# Redesigning an antibody Fv against ribosomal protein uS11

A methionine in a helix, just ahead of an acidic loop, is the most distinctive residue of this site on small ribosomal subunit protein uS11 from Korarchaeum cryptofilum. All structures and binding outcomes here are computed, not measured.

Target: MSTERKGKIGVAHIYSSFNDTIVHITDITGAETLARYSGGMFVDADRLEGSPYAALKAAMAAAKEAQRKGITHLIVKVRAPGGIKSRIPGPGATAAIRGLSRSQLTLIRVEDVTPIPHDGCRRPHGRRGRRV

Starting antibody Fv: VH: EVQLVQSGAEVKKPGESLKISCKGSGYTFTKYFIGWVRQMPGKGLEWMGIIDPKGGSTRYSPSFQGQVTISADKSISTAYLQWSSLKASDTAMYYCARGLIPTKSGNSLAYWGQGTLVTVSS VL: QSVLTQPPSVSGAPGQRVTISCTGSSSNIGAGNNVHWYQQLPGTAPKLLIYGNNKRPSGVPDRFSGSKSGTSASLAITGLQSEDEADYYCQSYDLSLEAGVFGGGTKLTVL

A model of the two together, with the target as the first chain:
């Protein structure tokens, strides 16, 4: 899948937790890995692996490798650990986005794709039907 | 049992290419980084670089950046160290090693291959 | 010159305690990065002895212990035995080099 002469679009999947940040760049379909770096590749202490520094370095390395493979534009998808109250990406996610922005790649958009908790306890409006 | 089995000793001349291998078994190859370590005759250990076999991402020590290529073929659970043009100063023992903890690069090297002796002489 | 400095050699008699120092800098040990220790018996591959500053892998006797303070780390061996005669290396990660680094190694002689 490619738009070779027009500029090639990739997807940057950022997973950010307290323990690590992973920057995974794929083709537009998500099927082919173009680069994958974790914060742990840039530090060697448990408390540092989820740090903004480690995340920044991982994102910069991933962007550089994706650029070498012809990527010119990125759609960024950020995933926090989950849970309704924990939808805010960790500090590593912000640093990773900043690292991608320092590359020559153009960030098309940033999407929050954090999974909604699997409790089908989405409250349908019918639950307010206790009034009904 | 976790094992790393390296390819056999090599005797080469300056200018020749070489690719040595490190085959992992007894674990999920793509879950752990593989590092390469050089030991020149009578000298200490030198950290060369690591690879994440899942995506092929690498990190090199500055001394080795551009001097060697680290790669992996995850379909056969094998990591490689490769020179395009050997020098006499490349004469050394080369070890591959697997990290102790999954997905953590730069951590301790828990499992070591037996080493591959590379001799480069005219 | 090694990024991490170790004494070239240490010696001790059987049953005694010896220590091996590993001195780094603010860019490695001083940055909070872990220190790992390896034992290399003559003619063999290195073996992980201590990881994460002070943890022993399964099978390593408790007479081997590690510690870290400031920019330095130390490996202690108590109850010294003749089979402990080997080379010992410390390892950390250096943020400036963005790479793992080893000490120069210490040859332990059992008298």
């Amino acid at each position: 899948m490619s738009t070779e002469r027009k500029g090639k679009i990739g997807v940057a999947h950022i997973y950010s937790s307290f323990n690590d940040t992973i920057v995974h760049i794929t083709d537009i379909t998500g099927a082919e890995t173009l680069a994958r770096y974790s914060g742990g590749m840039f530090v060697d202490a448990d408390r540092l692996e989820g740090s903004p520094y480690a995340a920044l370095k991982a994102a910069m390395a991933a962007a550089k490798e994706a650029q070498r493979k012809g990527i010119t534009h990125l759609i960024v998808k950020v995933r926090a650990p989950g849970g309704i109250k924990s939808r805010i990406p960790g500090p590593g996610a912000t640093a990773a986005i900043r690292g991608l922005s320092r590359s020559q790649l153009t960030l098309i958009r940033v999407e929050d794709v954090t999974p909604i908790p699997h409790d089908g306890c989405r409250r349908p409006h019918g639950r307010r039907g206790r009034r009904v | 049992e976790v094992q790393l089995v390296q390819s056999g000793a090599e005797v080469k001349k300056p200018g020749e290419s070489l690719k040595i291998s490190c085959k992992g078994s007894g674990y999920t190859f793509t879950k752990y980084f593989i590092g390469w370590v050089r030991q020149m005759p009578g000298k200490g250990l030198e950290w060369m670089g690591i690879i994440d076999p899942k995506g092929g991402s690498t990190r090199y020590s500055p001394s080795f950046q551009g001097q060697v290529t680290i790669s992996a073929d995850k379909s056969i659970s094998t990591a490689y160290l490769q020179w395009s043009s050997l020098k006499a100063s490349d004469t050394a023992m080369y070890y591959c090693a697997r990290g102790l903890i999954p997905t953590k690069s730069g951590n301790s090297l828990a499992y070591w291959g037996q080493g591959t002796l590379v001799t480069v002489s005219s | 010159q090694s990024v991490l400095t170790q004494p070239p050699s240490v010696s001790g008699a059987p049953g005694q305690r010896v220590t091996i120092s590993c001195t780094g800098s603010s860019s490695n040990i001083g940055a909070g990065n872990n220190v790992h220790w390896y034992q290399q018996l003559p003619g063999t591959a290195p073996k992980l002895l201590i990881y994460g500053n002070n943890k022993r892998p399964s099978g390593v006797p408790d007479r081997f212990s590690g510690s870290k303070s400031g920019t330095s780390a130390s490996l202690a061996i108590t109850g010294l035995q003749s089979e402990d005669e080997a080379d010992y290396y410390c390892q950390s990660y250096d943020l400036s080099l963005e790479a793992g680094v080893f000490g120069g190694g210490t040859k332990l002689t059992v008298l």

Binder residues are marked HC (heavy chain) or LC (light chain), and numbering is sequential along each chain. The starting Fv has no reliable predicted pose.

1. The HC D52->Y and HC K104->H variant keeps the poor predicted affinity of the start. Neither Fv settles convincingly on the target, so no contacts can be assigned to these CDR-H2 and CDR-H3 positions. Both swaps are dropped.

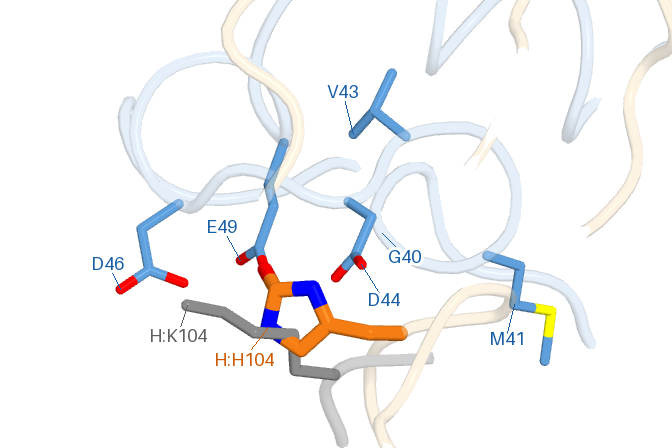
HC K104->H near target M41, D44, D46 and E49, with the old side chain gray, the new one orange and target residues blue. Here and below, any dashes link polar atoms that lie close in one sampled model; the text counts only contacts that most of the models share.

2. What HC K54->E with HC G56->S does to predicted binding is improve it, and both swaps are kept. A credible pose appears, in which HC E54 of CDR-H2 lies against target R36 and HC S56 makes no lasting contact. Glutamate is a natural neighbour for arginine, but no salt bridge is modelled, and neither swap can take the credit alone.

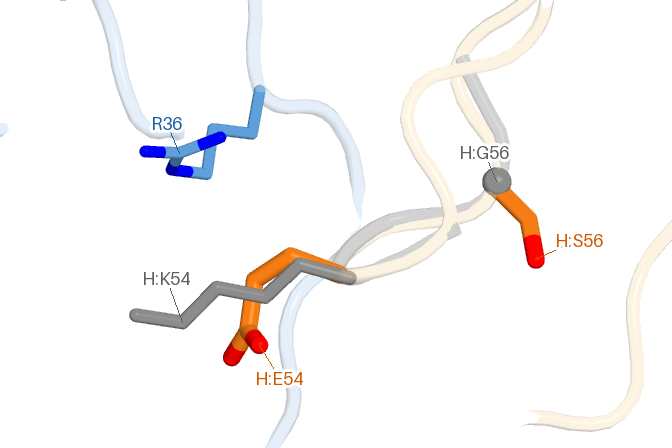
HC K54->E and HC G56->S with target R36.

3. With HC T58->W, HC R59->Q and LC L95->F, the modelled grip on the target loosens. Previously HC T58 grazed target Y37, HC R59 rested on target Y37, M41 and F42, and LC L95 in CDR-L3 met target Y53. Now the pose is uncertain, perhaps from added bulk or from losing the long arginine across that hydrophobic patch. The swaps are discarded.

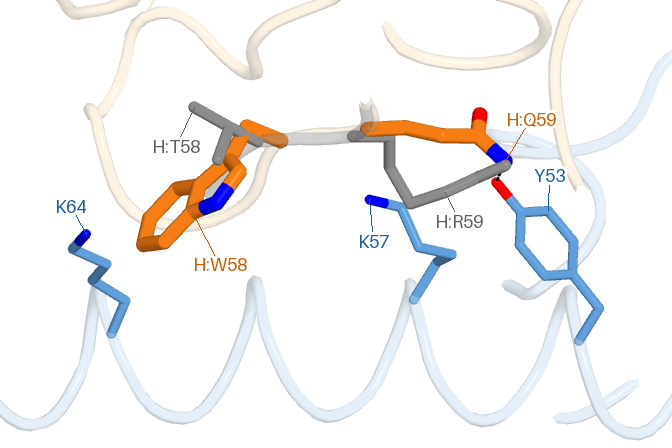
HC R59->Q and HC T58->W with target Y53, K57 and K64, the old binder overlaid on the new pose.

4. Given LC N33->Q, the binder is predicted to bind more readily, and this becomes the best design so far. Either amide at this CDR-L1 position hydrogen-bonds to the backbone of target D44, while neighbouring LC N34 loses a bond to that backbone. The contacts do not explain the gain.

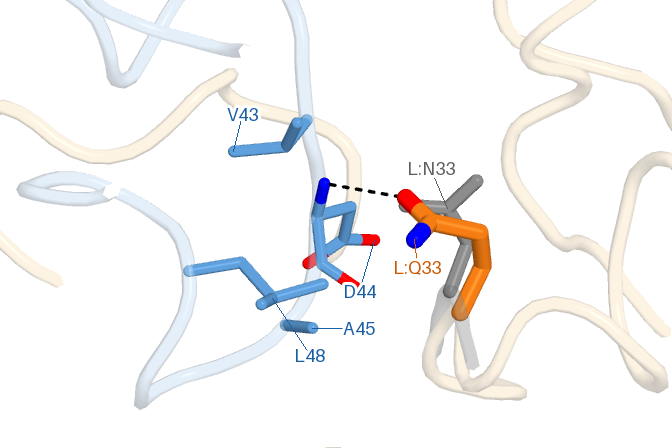
LC N33->Q with target V43, D44, A45 and L48.

5. With LC N34->R and LC L95->I included, the binder is expected to underperform the best design so far. LC R34 trades asparagine's hydrogen bond to the target D44 side chain for salt bridges with target D44, D46 and E49. However, LC I95 loses target Y53, and HC R59 and LC Y93 lose contacts with target M41. The new charge pairs may not repay those losses, and neither swap is kept.

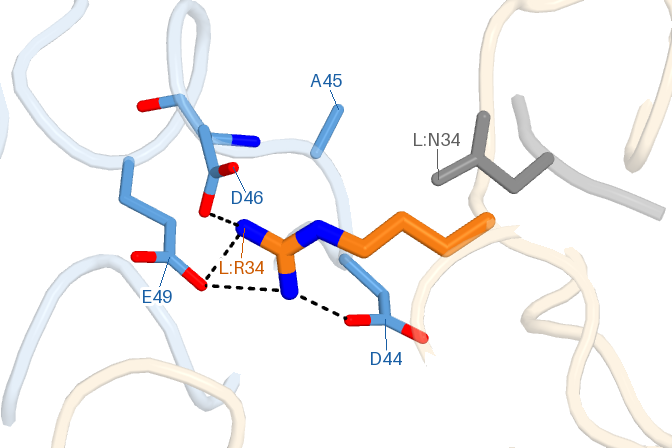
LC N34->R with target D44, A45, D46 and E49.

6. The HC E54->K and HC I101->Y variant gains predicted affinity and is carried forward. HC position 54 touches target R36 with either charge, so an acid there seems unnecessary. HC position 101, in CDR-H3, has no stable contact before or after. HC S105 gains a hydrogen bond to target D44, which suggests an indirect effect on the loop.

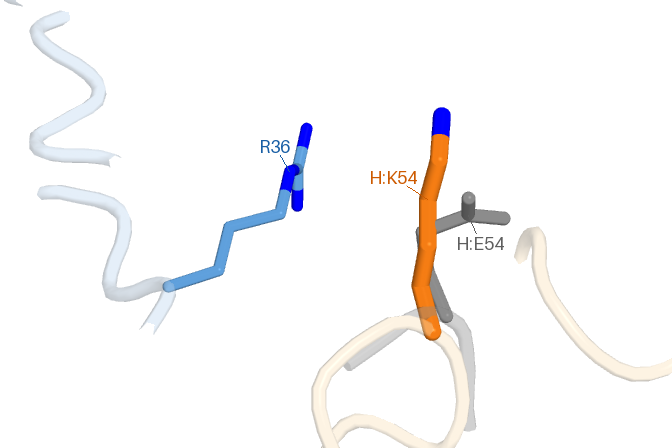
HC E54->K with target R36.

7. The effect of HC K54->F, LC Y93->N and LC G100->R on computed binding is to improve it, and all are kept. HC F54 lies against target T33 as well as R36, and removes a positive charge beside that arginine. In CDR-L3, LC Y93 bonded to the target M41 backbone and covered target F42 through D44, whereas the smaller LC N93 bonds to the target F42 backbone. LC R100 reaches the backbone of target G40, where glycine had no steady partner. Any of these may contribute.

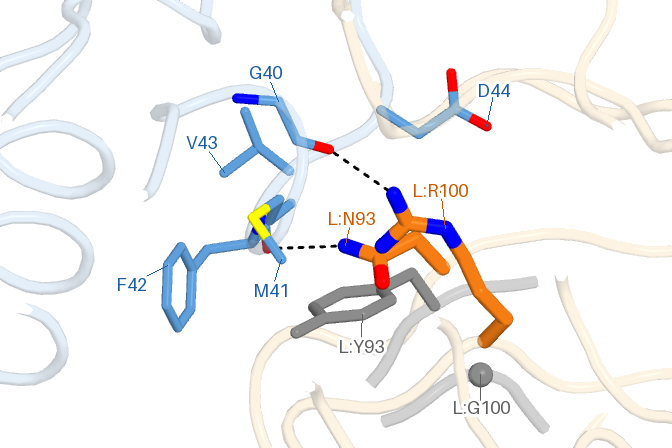
LC Y93->N and LC G100->R with target G40 through D44.

8. With HC S56->G, the predicted grip tightens slightly, so the original glycine returns. Neither residue holds the target, though HC K104 now meets target I22. Glycine may let CDR-H2 turn more comfortably.

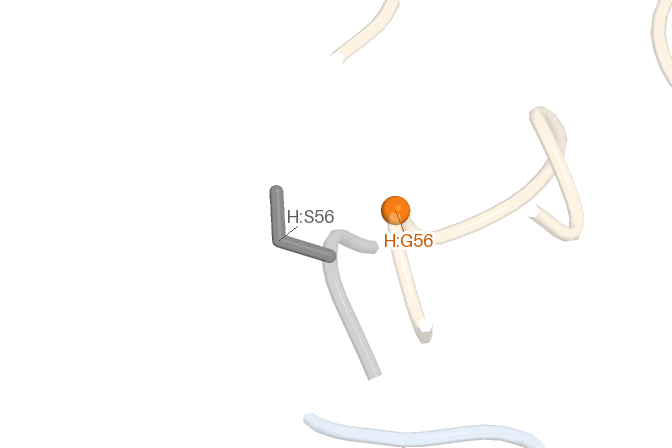
HC S56->G, with no target residue near enough to draw.

9. Carrying LC N34->R alone, the binder is predicted to bind about as before. Arginine again bridges to target D44, D46 and E49 and preserves the backbone pairing with D44, but gives up asparagine's bond to that side chain. The cost of stripping water from these charges may cancel their attraction. LC N34 stays.

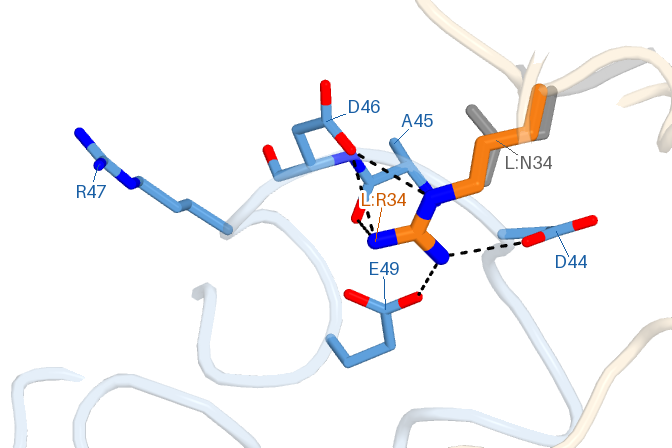
LC N34->R with target D44, A45, D46, R47 and E49.

10. With HC F33->Y included, the binder is expected to track the best design so far closely. Either ring in CDR-H1 sits against target M41. The added hydroxyl bonds to target S38 while HC T103 loses its own bond there, plausibly an even exchange. HC F33 stays.

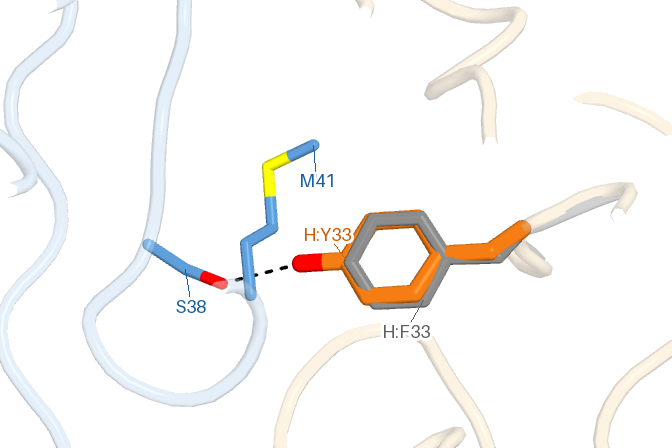
HC F33->Y with target S38 and M41.

11. The HC F54->L and LC L95->I variant loses predicted affinity and is set aside. HC L54 retains target T33 and R36 but misses H24, which the ring reached. LC I95 replaces light contact with target F42, V43 and Y53 by a backbone hydrogen bond to Y53. The lost ring may matter, but LC I95 was also present in design 5, so either swap could be responsible.

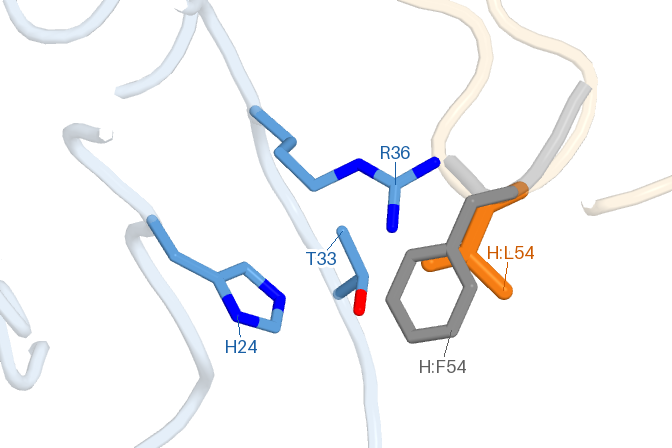
HC F54->L with target H24, T33 and R36.

12. What LC Q33->K with LC N34->D does to predicted binding is reduce it sharply. Both amides hydrogen-bonded to target D44, and without them no dependable pose remains. An aspartate facing target D44, D46 and E49 would probably be repelled, although the lysine may share the blame. Both swaps are dropped.

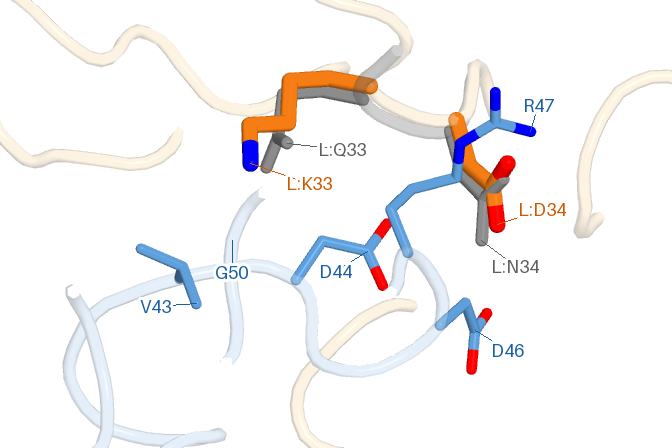
LC N34->D and LC Q33->K with target V43, D44, D46 and R47, the old binder overlaid on the new pose.

13. With HC K104->Y and LC Q33->Y, the modelled grip loosens greatly. HC Y104 touches target I22 as lysine did. LC Y33 leans on target V43 and D44 but loses the hydrogen bond to the D44 backbone, and HC R59 leaves target M41. These losses plausibly outweigh a new salt bridge from LC R100 to target D44. Neither swap is kept.

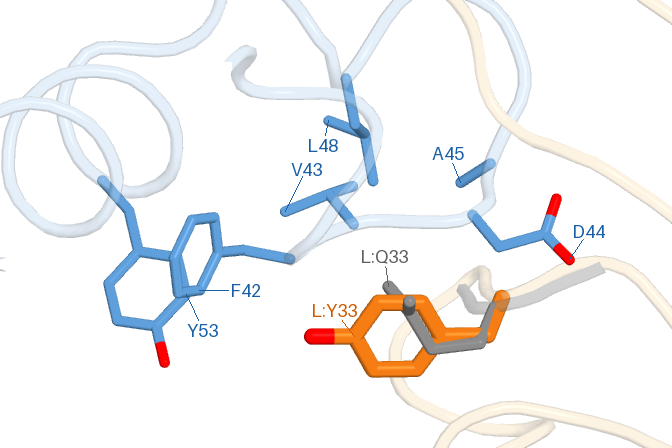
LC Q33->Y with target V43, D44 and their neighbours.

14. Given LC Q33->N, the binder is computed to bind much as before, and LC Q33 stays. The shorter amide keeps the bond to the target D44 backbone. Glutamine's advantage in design 4 therefore seems to depend on the surrounding residues.

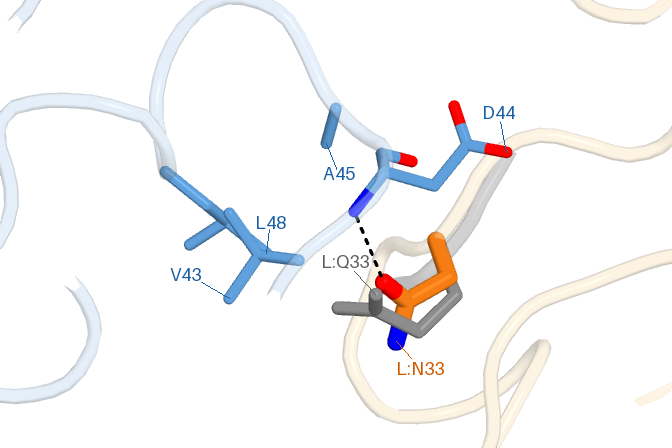
LC Q33->N with target V43, D44, A45 and L48.

15. With HC G106->R in place, the binder is predicted to roughly match the best design so far. The CDR-H3 glycine bonded to target E49 through its backbone. Arginine forms salt bridges with target D20 and E49, bonds to S38 and touches G40. Meanwhile HC T103 lets go of target S38 and HC K104 of target I22, which may offset the additions. HC G106 stays.

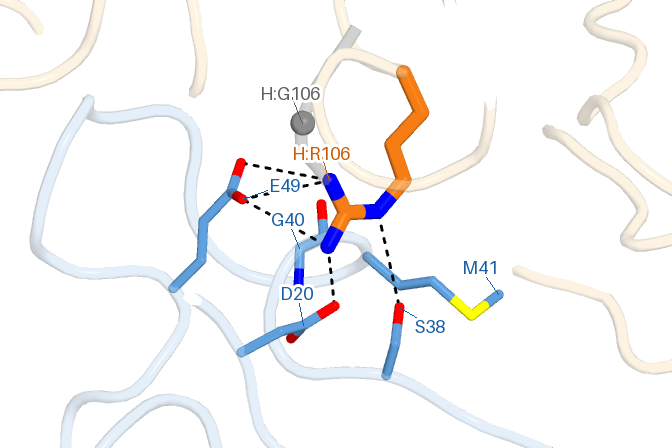
HC G106->R with target D20, S38, G40 and E49, the old binder overlaid on the new pose.

16. The HC D52->Q and HC F54->S variant loses a great deal of predicted affinity and is discarded. HC D52 formed a salt bridge with target R36, and HC F54 covered target H24, T33 and R36. Their replacements only brush the arginine. The charge pair, the ring or both appear to anchor CDR-H2 on these target strands.

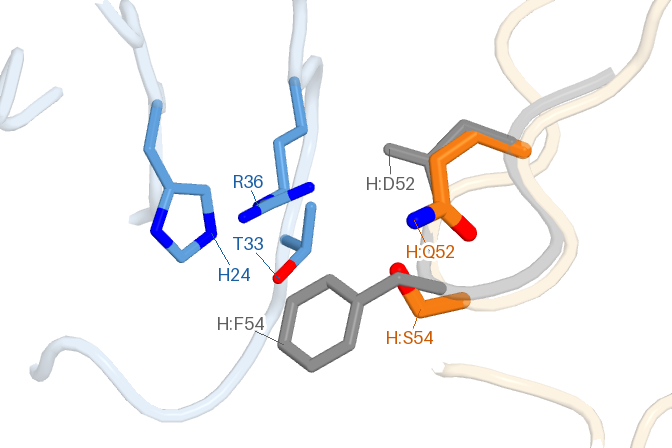
HC F54->S and HC D52->Q with target H24, T33 and R36.

17. What HC F33->L with LC G32->W does to modelled binding is essentially nothing. HC L33 only skims target M41, where phenylalanine sat firmly, and LC W32 stays as marginal to target D44, A45 and L48 as glycine was. The contacts do not show why the looser fit at M41 is tolerated. Neither swap is adopted.

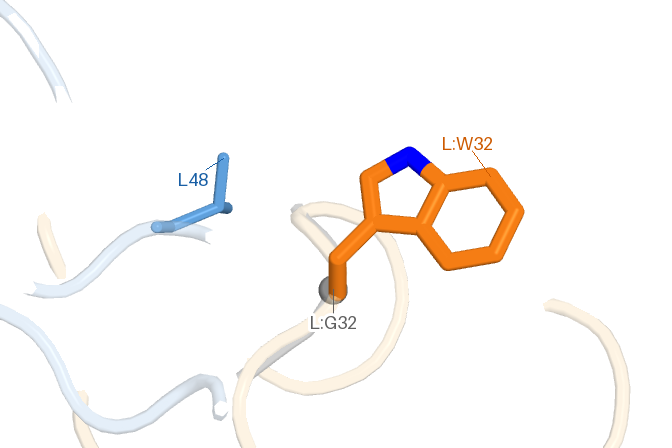
LC G32->W with target L48.

The best design overall is design 8, which differs from the start by HC K54->F, HC I101->Y, LC N33->Q, LC Y93->N and LC G100->R. It is predicted to bind far better than the start, through a confidently modelled interface.

Final Fv: VH: EVQLVQSGAEVKKPGESLKISCKGSGYTFTKYFIGWVRQMPGKGLEWMGIIDPFGGSTRYSPSFQGQVTISADKSISTAYLQWSSLKASDTAMYYCARGLYPTKSGNSLAYWGQGTLVTVSS VL: QSVLTQPPSVSGAPGQRVTISCTGSSSNIGAGQNVHWYQQLPGTAPKLLIYGNNKRPSGVPDRFSGSKSGTSASLAITGLQSEDEADYYCQSNDLSLEARVFGGGTKLTVL

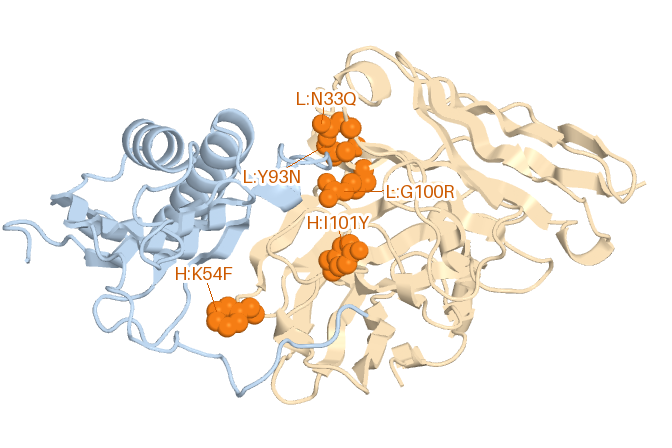
The whole final complex, with the target pale blue, the binder pale orange and side chains changed from the start as orange spheres.

Against this target, the predictions favor an acid at HC 52 and an aromatic ring at HC 54 around target R36. They place HC F33, I50 and R59 against target M41, with some latitude at HC 33. Along the target backbone at G40 and F42 they favor the hydrogen-bonding pair LC R100 and N93, whose benefit was seen only together with HC F54. At target D44 they favor neutral amides: glutamine or asparagine at LC 33, and asparagine at LC 34, where arginine is also tolerated.

The predictions disfavor combinations that strip the acid and ring from beside target R36, replace the LC 33 amide, point an acid at the acidic loop, or alter LC L95, including together with HC T58 and R59. Extra salt bridges from LC 34 or HC 106 bring no predicted gain, so each new contact should be weighed against those it displaces.